# Substitutions in an antibody against Gp24

Our target is tail assembly protein Gp24 from Mycobacterium phage L5.

Target sequence: MTNVFTIDAFREEVKKKYAPVLIGLSDDVTVELKPLLKLGQKAREAVVEVFKEFADIPDLEEDDDDELVDEYSLQVCDIIAKAFRLIATKPKKLIAALDEEPDPRIRAELYAAVLNTWKRETQLGEAAPSPS

Starting antibody Fv, numbered sequentially along each chain: VH: QVQLVQSGAEVKKPGASVKVSCKASGYTSTKTSIHWVRQAPGQGLEWMGRIQIRYGIIKYAPRLQDRVTMTRDTSTSTVYMELSSLRSEDTAVYYCARRAKNHGTRTFYWGQGTTVTVSS VL: DVVMTQSPLSLPVTLGQPASISCKSSQSLLKKRRKSSLNWFQQRPGQSPRRLIYERPGRYSGVPDRFSGSGSGTDFTLKISRVEAEDVGVYYCMQNTQSPLTFGQGTRLEIK

The two are predicted to dock like this:
């Protein structure tokens, strides 16, 4: 290790912002999520609109019954799927893999885990604006 | 019965950041959001935003969205609020609160508050 | 944003006398669902805000029956039929009908 900063070290740091987020579906199948900086302007605007829709989902109550929880969970999946269609290189493959989970509540947690991982890895969670 | 326990008081310089924690204790669900509300000395209550623990659904107050970040740790039922680029007008008591039902009625349970003082 | 306006902002009251606090919203809070859309909180000196009363469907457990709420649409009132020393503090209304949540400025209730 040197005590000299190098252009190669700077290049690696800058390139992290443009790296895809990789989601493994199985041992030999991977889907890429485009980093925010590689989205075109229209795609970025569309993602912002999806995040606004997501932010506006009403909360469940603690005593809501299982049917309402399942409906809520499916709504979460549907809204996040819109984001995947904008950011994933193979959105149909990603969605199909997530939809293999039959329990709507677990499925929604998987959808959210993938989206939140993307947000964190692209620095969206730290610097991303709330919808308007 | 749910209790919201917040981290201790903070003293910060202008330009710094502060991160306040809020832990839900007792029997609790992750279905509902934790809200953050602040109160400057002698002033009213200002809503800062909310975070839903289960899915990480976040909505920030527009006035603060460029400086506030909310995160969660589902394994500990803890949420965090971080306010960056602090100014003297950010001196306030910061509360977390959650919606709950009591006898069929929605209300907020409030944490004990965290005093943040921003001074040079 | 829905603006919530309270009056009076300062309310000195003699022990045992009634008190009344008004809260007006810039937009109607009526919704199809009829869920509670206005909340009242009490903040005692040096303490966190505490839930108190709501217009619908009534008063929380542990809140004395001398507290009551009324009104609908844009005009709401919190009444205390007989003020006690423990009622000293600041009272806030809050609308929960649309985001962002918004609060009244607060009404400081004091004993003369």
């Amino acid at each position: 290790m040197t005590n000299v900063f190098t252009i190669d070290a700077f290049r690696e740091e800058v390139k992290k912002k443009y790296a895809p987020v990789l989601i493994g579906l199985s041992d030999d199948v991977t889907v890429e999520l485009k980093p925010l900086l590689k989205l075109g302007q229209k795609a970025r605007e569309a993602v912002v609109e999806v995040f606004k829709e997501f932010a506006d989902i009403p909360d469940l109550e603690e005593d809501d019954d299982d049917e309402l929880v399942d409906e809520y969970s499916l709504q979460v999946c549907d809204i996040i799927a819109k984001a995947f269609r904008l950011i994933a290189t193979k959105p149909k493959k990603l969605i199909a893999a997530l939809d293999e989970e039959p329990d709507p509540r677990i499925r929604a947690e998987l959808y959210a885990a993938v989206l939140n991982t993307w947000k964190r890895e692209t620095q969206l969670g730290e610097a991303a604006p709330s919808p308007s | 019965q749910v209790q919201l326990v917040q981290s201790g008081a903070e003293v910060k310089k202008p330009g710094a950041s502060v991160k306040v924690s809020c832990k839900a204790s007792g029997y609790t669900s992750t279905k509902t959001s934790i809200h953050w509300v602040r109160q400057a000395p002698g002033q009213g209550l200002e809503w800062m935003g909310r975070i839903q623990i289960r899915y990480g659904i976040i909505k920030y107050a527009p006035r603060l969205q460029d400086r506030v970040t909310m995160t969660r740790d589902t394994s500990t039922s803890t949420v965090y609020m971080e306010l960056s680029s602090l100014r003297s007008e950010d001196t306030a008591v910061y509360y977390c609160a959650r919606r709950a039902k009591n006898h069929g009625t929605r209300t907020f349970y409030w944490g004990q508050g965290t005093t943040v003082t921003v001074s040079s | 944003d829905v603006v919530m306006t309270q009056s009076p902002l300062s309310l000195p009251v003699t022990l045992g006398q009634p008190a009344s606090i008004s809260c007006k919203s810039s937009q109607s809070l009526l919704k199809k669902r009829r869920k509670s859309s206005l909340n009242w909180f009490q903040q005692r000196p040096g303490q966190s805000p505490r839930r108190l009363i709501y217009e619908r469907p009534g008063r929380y457990s542990g809140v004395p029956d001398r507290f009551s709420g009324s009104g609908s649409g844009t005009d709401f009132t919190l009444k205390i039929s007989r003020v006690e020393a423990e009622d000293v503090g600041v009272y806030y209304c809050m609308q929960n009908t649309q985001s962002p949540l918004t609060f009244g400025q607060g009404t400081r209730l004091e004993i003369k």

Every structure and binding outcome we discuss is computed, and nothing has been measured.

## Variant 1

We begin with heavy G56E/K101A, classified as strongly affinity-reducing in the prediction. Heavy G56, which grazes target N116, becomes an acid, and heavy K101 gives up its salt bridge to target D63. No reliable pose emerges, so we cannot say which substitution matters, and we keep the starting design.

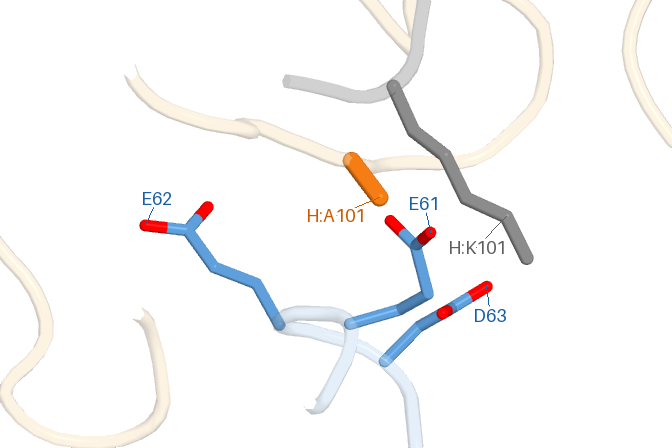
Heavy K101A, with the old side chain gray, the new one orange, and target E61, E62 and D63 blue. Dashes in these pictures mark polar contacts in a single prediction; a bond that most other predictions lack is treated as absent in the text.

## Variant 2

Assuming the binder acquires heavy K31R/T32Q/Y55F/R106S, the complex is expected to be far less stable. Originally, heavy K31, T32 and R106 lie against the target loop at L60 to E62, while heavy Y55 hydrogen-bonds to target S73. Disturbing three loop contacts together may be too much, though the new pose is uncertain.

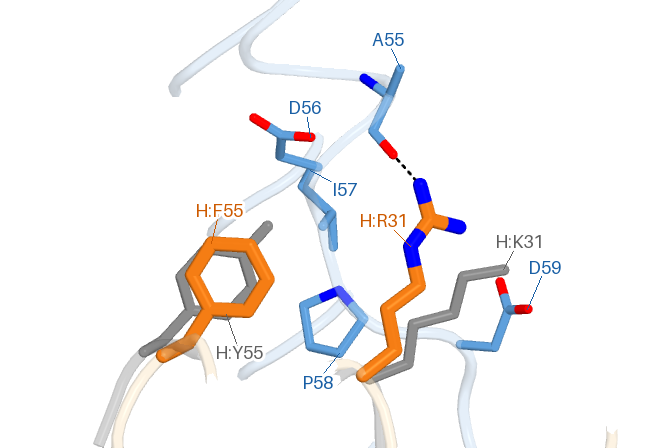
Heavy K31R/Y55F with target A55 to D59, the old binder overlaid on the new pose.

## Variant 3

Next to the best design so far, heavy R54A/Y55F is predicted to bind about equally well. Alanine loses the contact with target E109. Phenylalanine loses the hydrogen bond to target S73, but its ring still sits against target Y72, V76, A108, E109 and A112. The arginine and the hydroxyl look dispensable, although new contacts elsewhere may compensate. We carry neither substitution forward.

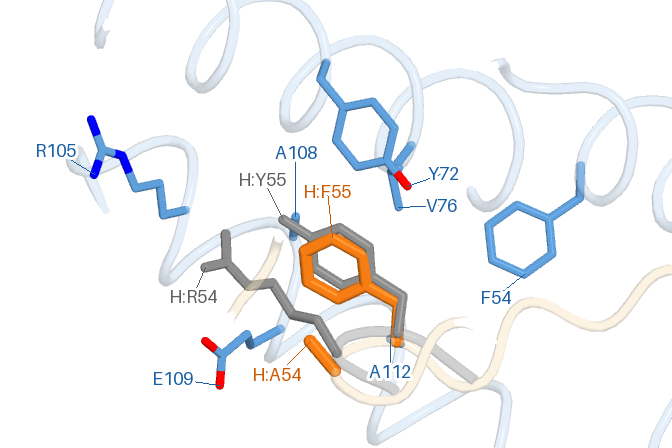
Heavy R54A/Y55F with target Y72, V76, A108, E109 and A112.

## Variant 4

With heavy T32H/Q52D in place, the binder is predicted to hold the target far more loosely. Heavy T32 originally rests on target E61, and heavy Q52 brushes target D59 and Y72. An aspartate so near target D59 could be repelled, but we have no dependable pose to check.

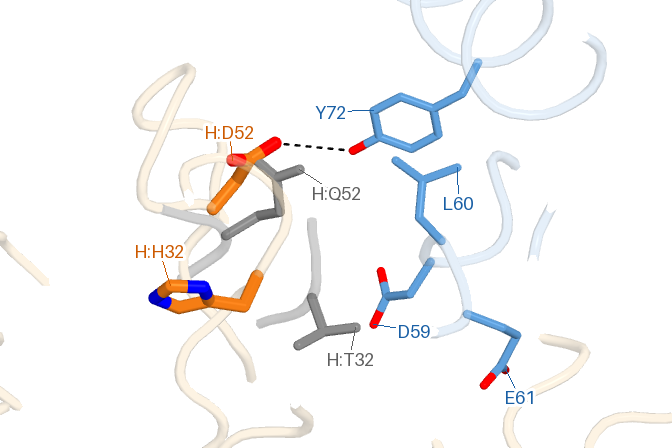
Heavy T32H/Q52D with target D59, L60, E61 and Y72.

## Variant 5

Heavy K31Y/G56E/I57Y/R106I, within the binding region, strongly disfavors modelled binding. Two positive side chains leave the neighborhood of target E61 and E62, an acid arrives near target N116, and a bulky ring replaces the isoleucine against target F54, A55 and I57. Lost attraction or crowding could contribute, but the new contacts are unresolved.

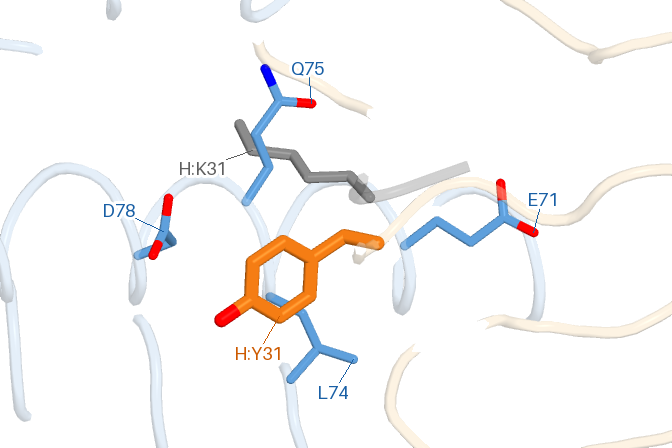
Heavy K31Y with target E71, L74, Q75 and D78, the old binder overlaid on the new pose.

## Variant 6

In this binder, heavy I57L/R99K/R106N with light S37L reduces predicted binding. Heavy I57 originally touches target F54, both arginines engage target E61, and light S37 has no steady partner. Lysine keeps the charge but not arginine's broad hydrogen-bonding group, and asparagine keeps neither. That may loosen the hold on the acidic loop, though the pose is unreliable.

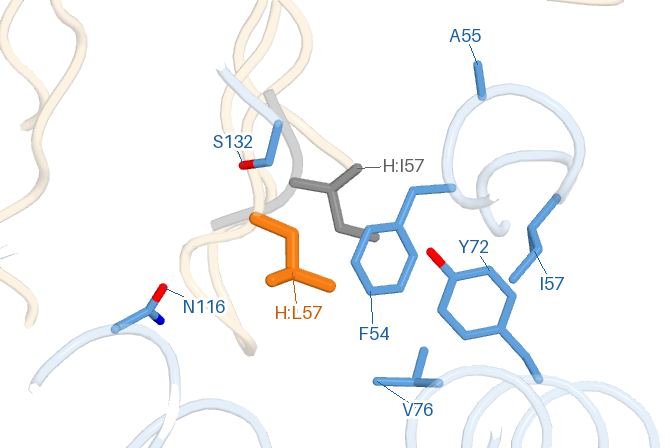
Heavy I57L with target F54, A55, I57 and Y72.

## Variant 7

Heavy R50L/G56W is classified as affinity-reducing in the prediction. Leucine cannot reproduce heavy R50's salt bridge to target D59 or its hydrogen bond to the target A55 backbone, and tryptophan adds bulk near target N116. Without a trustworthy pose, either could be responsible.

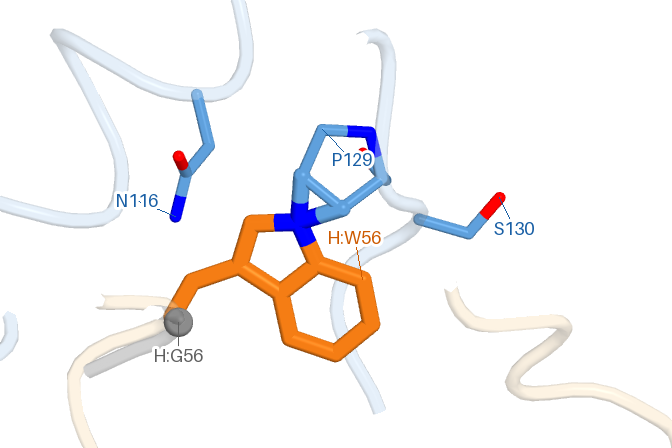
Heavy G56W with target N116, P129 and S130.

## Variant 8

If the binder acquires heavy K31R/K101Y, we expect a much less stable complex. Heavy K31 originally hydrogen-bonds to the target E62 backbone, and heavy K101 pairs with target D63. One charge disappears and the other changes shape, but the uncertain pose leaves the cause open. The starting design still leads.

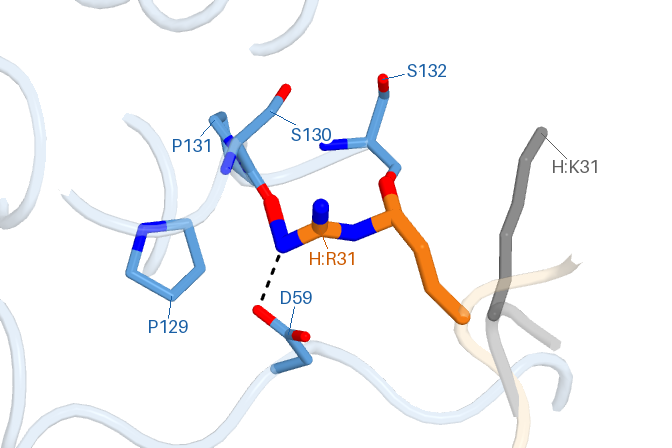
Heavy K31R with target D59 and P129 to S132, the old binder overlaid on the new pose.

## Variant 9

Next to the best design so far, heavy Q52I/R54A/G56E with light R59M is predicted to bind better. Look at CDR-H2: where glycine only grazed target N116, heavy E56 forms a salt bridge with target R120. Heavy I52 lightly touches target I57 to D59 and Y72, heavy A54 keeps little contact with target E109, and light position 59 has no steady partner before or after.

Elsewhere, heavy H35 gains a hydrogen bond to target D59, while heavy K31, S33 and Y55 lose hydrogen bonds. The salt bridge is a tempting explanation, but heavy G56E also appears in variants 1 and 5, so any benefit probably depends on context. We carry all four substitutions forward.

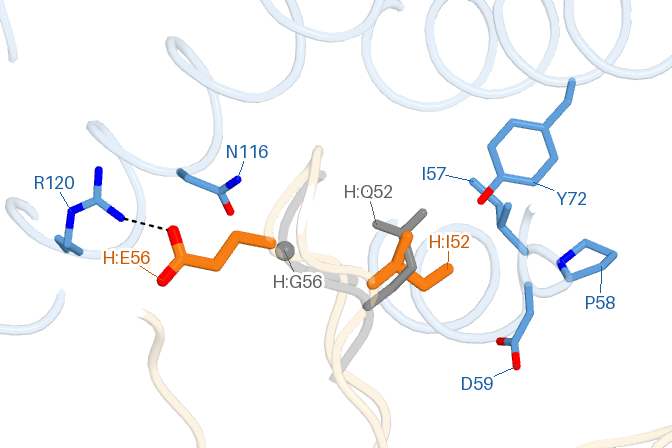
Heavy Q52I/G56E with target D59, Y72, N116 and R120.

## Variant 10

Once heavy Y55L and light R33M are introduced, the binder is predicted to bind more tightly. Leucine keeps target A108 and E109 and picks up V76, giving up Y72, A112 and a backbone hydrogen bond to N116. Light M33 loses arginine's salt bridge to target E71.

Those losses hardly explain an improvement. Perhaps the neighbors settle better, since heavy T30 now meets target Y72 and heavy K31 regains the target E62 backbone. We keep both substitutions.

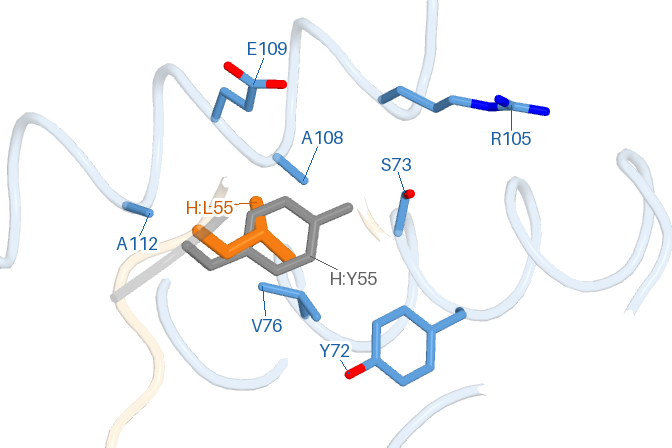
Heavy Y55L with target Y72, V76, A108 and E109.

## Variant 11

Within the binding region, heavy L55Y/A100I disfavors predicted binding. Tyrosine recovers target Y72, A112 and N116, and heavy position 100 trades a faint contact with target E62 for one with E61. But the pose shifts, and heavy K31 leaves target E62 for E109. That rearrangement may outweigh the recovered packing.

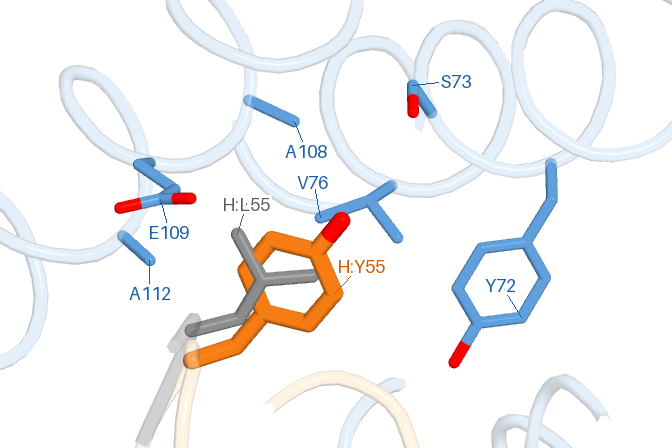
Heavy L55Y with target Y72, A108, E109 and A112.

## Variant 12

In this binder, heavy S33R/K101N sharply reduces computed binding. The small heavy S33 hydrogen-bonds to target D59, whereas heavy K101 by now only skims target E62 and D63. Arginine may be too large for the serine's place despite its suitable charge, though no reliable pose confirms this.

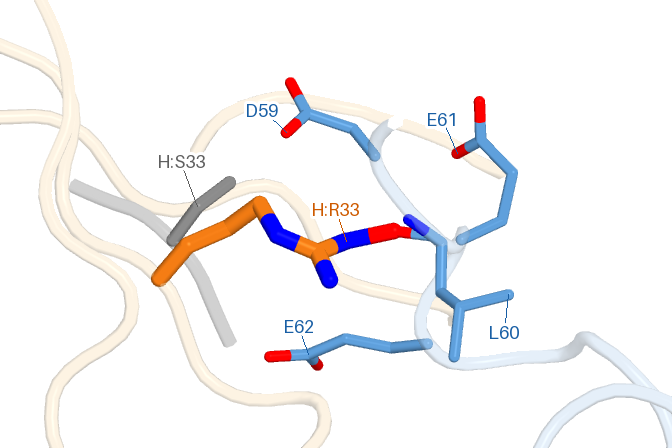
Heavy S33R with target D59 to E62.

## Variant 13

Heavy K101L with light R34G is predicted to be strongly affinity-reducing. Heavy K101 has only faint contacts to lose, but light R34 forms a salt bridge with target D64. Removing two positive charges beside this acidic loop plausibly costs attraction, although the resulting placement is uncertain.

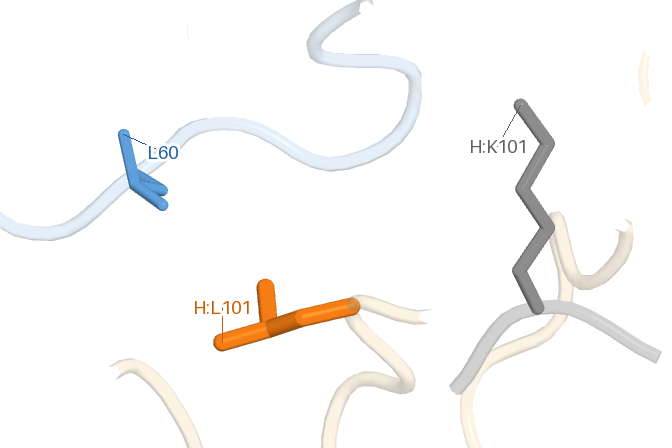
Heavy K101L with target L60, the old binder overlaid on the new pose.

## Variant 14

Assuming the binder acquires heavy A54N/I57M, the modelled complex is about as stable as before. Asparagine adds a hydrogen bond to target E109, and methionine keeps target F54 while exchanging A55 and I57 for Y72. As the pose shifts, target D59 gains heavy K59 but loses hydrogen bonds from heavy S33 and H35. The trades seem to cancel, and we stay with variant 10.

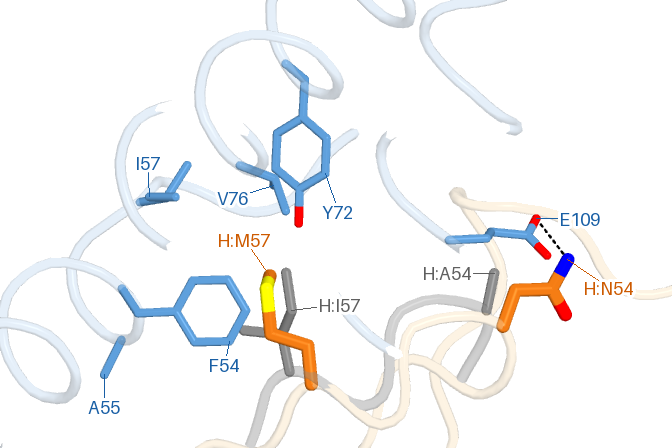
Heavy A54N/I57M with target F54, Y72 and E109.

## Variant 15

Against the best design so far, heavy L55F/K101A is predicted to bind better. Phenylalanine keeps leucine's contacts with target V76, A108 and E109, adds Y72 and A112, and restores the backbone hydrogen bond to N116. A ring without a hydroxyl seems well suited to this largely nonpolar helical surface. Heavy A101, like the lysine, only skims target E62 and D63. We cannot separate the two effects, and we keep both substitutions.

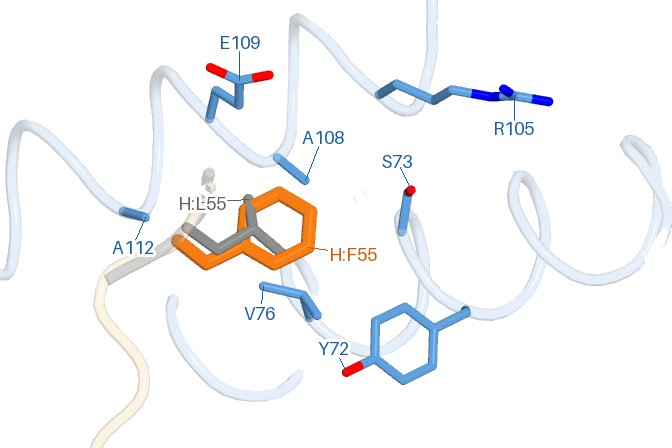
Heavy L55F with target Y72, V76, A108, E109 and A112.

## Variant 16

With heavy I57L/I58A/A100G/A101Y in place, the binder is expected to bind much as before. Heavy L57 keeps target F54 but swaps A55 and I57 for P131, and heavy positions 58 and 100 remain marginal. Heavy Y101 now leans on target D63, while heavy F55 loses target Y72. Gains apparently balance losses, so variant 15 stays.

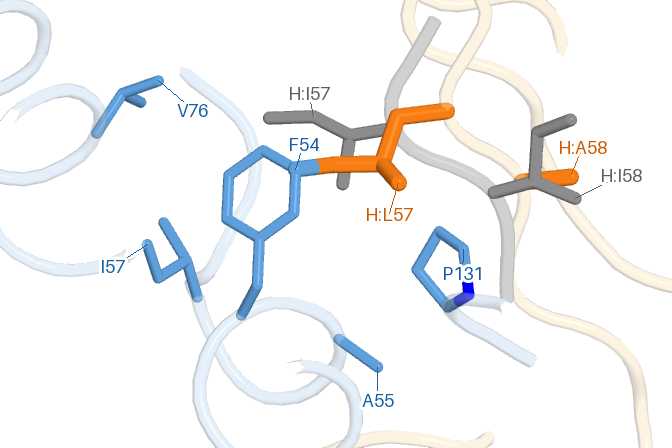
Heavy I57L/I58A with target F54, A55, I57 and P131.

## Variant 17

Heavy I52Q/F55Y/R106F with light R34G strongly disfavors predicted binding. Heavy positions 52 and 55 become more polar near target Y72, and light R34, now just brushing target E61 and D64, loses its side chain. Heavy F106 cannot make arginine's salt bridges to target D63 and D64. That is a likely cost, but four substitutions and an unsettled pose prevent a firm assignment.

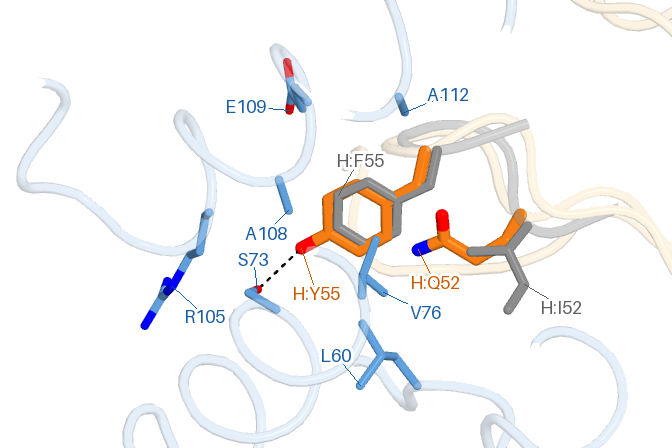
Heavy I52Q/F55Y with target L60, S73, V76 and E109.

## What this target wants

The best design overall is variant 15, carrying heavy Q52I/R54A/Y55F/G56E/K101A and light R33M/R59M. It is predicted to bind far better than the start, with moderate confidence in its interface.

Final sequence: VH: QVQLVQSGAEVKKPGASVKVSCKASGYTSTKTSIHWVRQAPGQGLEWMGRIIIAFEIIKYAPRLQDRVTMTRDTSTSTVYMELSSLRSEDTAVYYCARRAANHGTRTFYWGQGTTVTVSS VL: DVVMTQSPLSLPVTLGQPASISCKSSQSLLKKMRKSSLNWFQQRPGQSPRRLIYERPGMYSGVPDRFSGSGSGTDFTLKISRVEAEDVGVYYCMQNTQSPLTFGQGTRLEIK

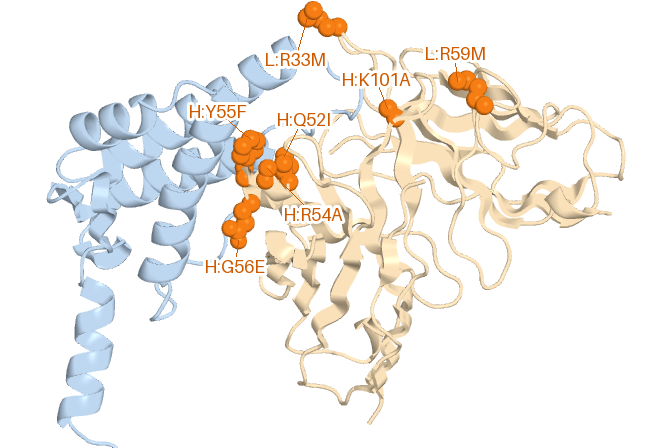
The final complex, with the target pale blue, the binder pale orange and side chains that differ from the start as orange spheres.

The predictions favor positive charges and hydrogen-bond donors along the target's acidic stretch from D56 to D64. Heavy R50, K59, R98, R99 and R106 supply salt bridges, heavy K31 holds the loop backbone, and heavy S33 and H35 hydrogen-bond to target D59.

Toward the helices, they favor nonpolar side chains: phenylalanine at heavy 55 against target Y72, V76, A108 and A112, and isoleucine at heavy 57 against target F54, where leucine and methionine also appear tolerable. Glutamate at heavy 56 can pair with target R120, as it does in the company of heavy I52 and A54.

They disfavor variants that replace heavy K31, T32, R50, R99 or R106, remove light R34, or put bulk at heavy 33 or an acid at heavy 52. Each of those substitutions comes with others, so treat them as cautions whose individual costs remain unknown.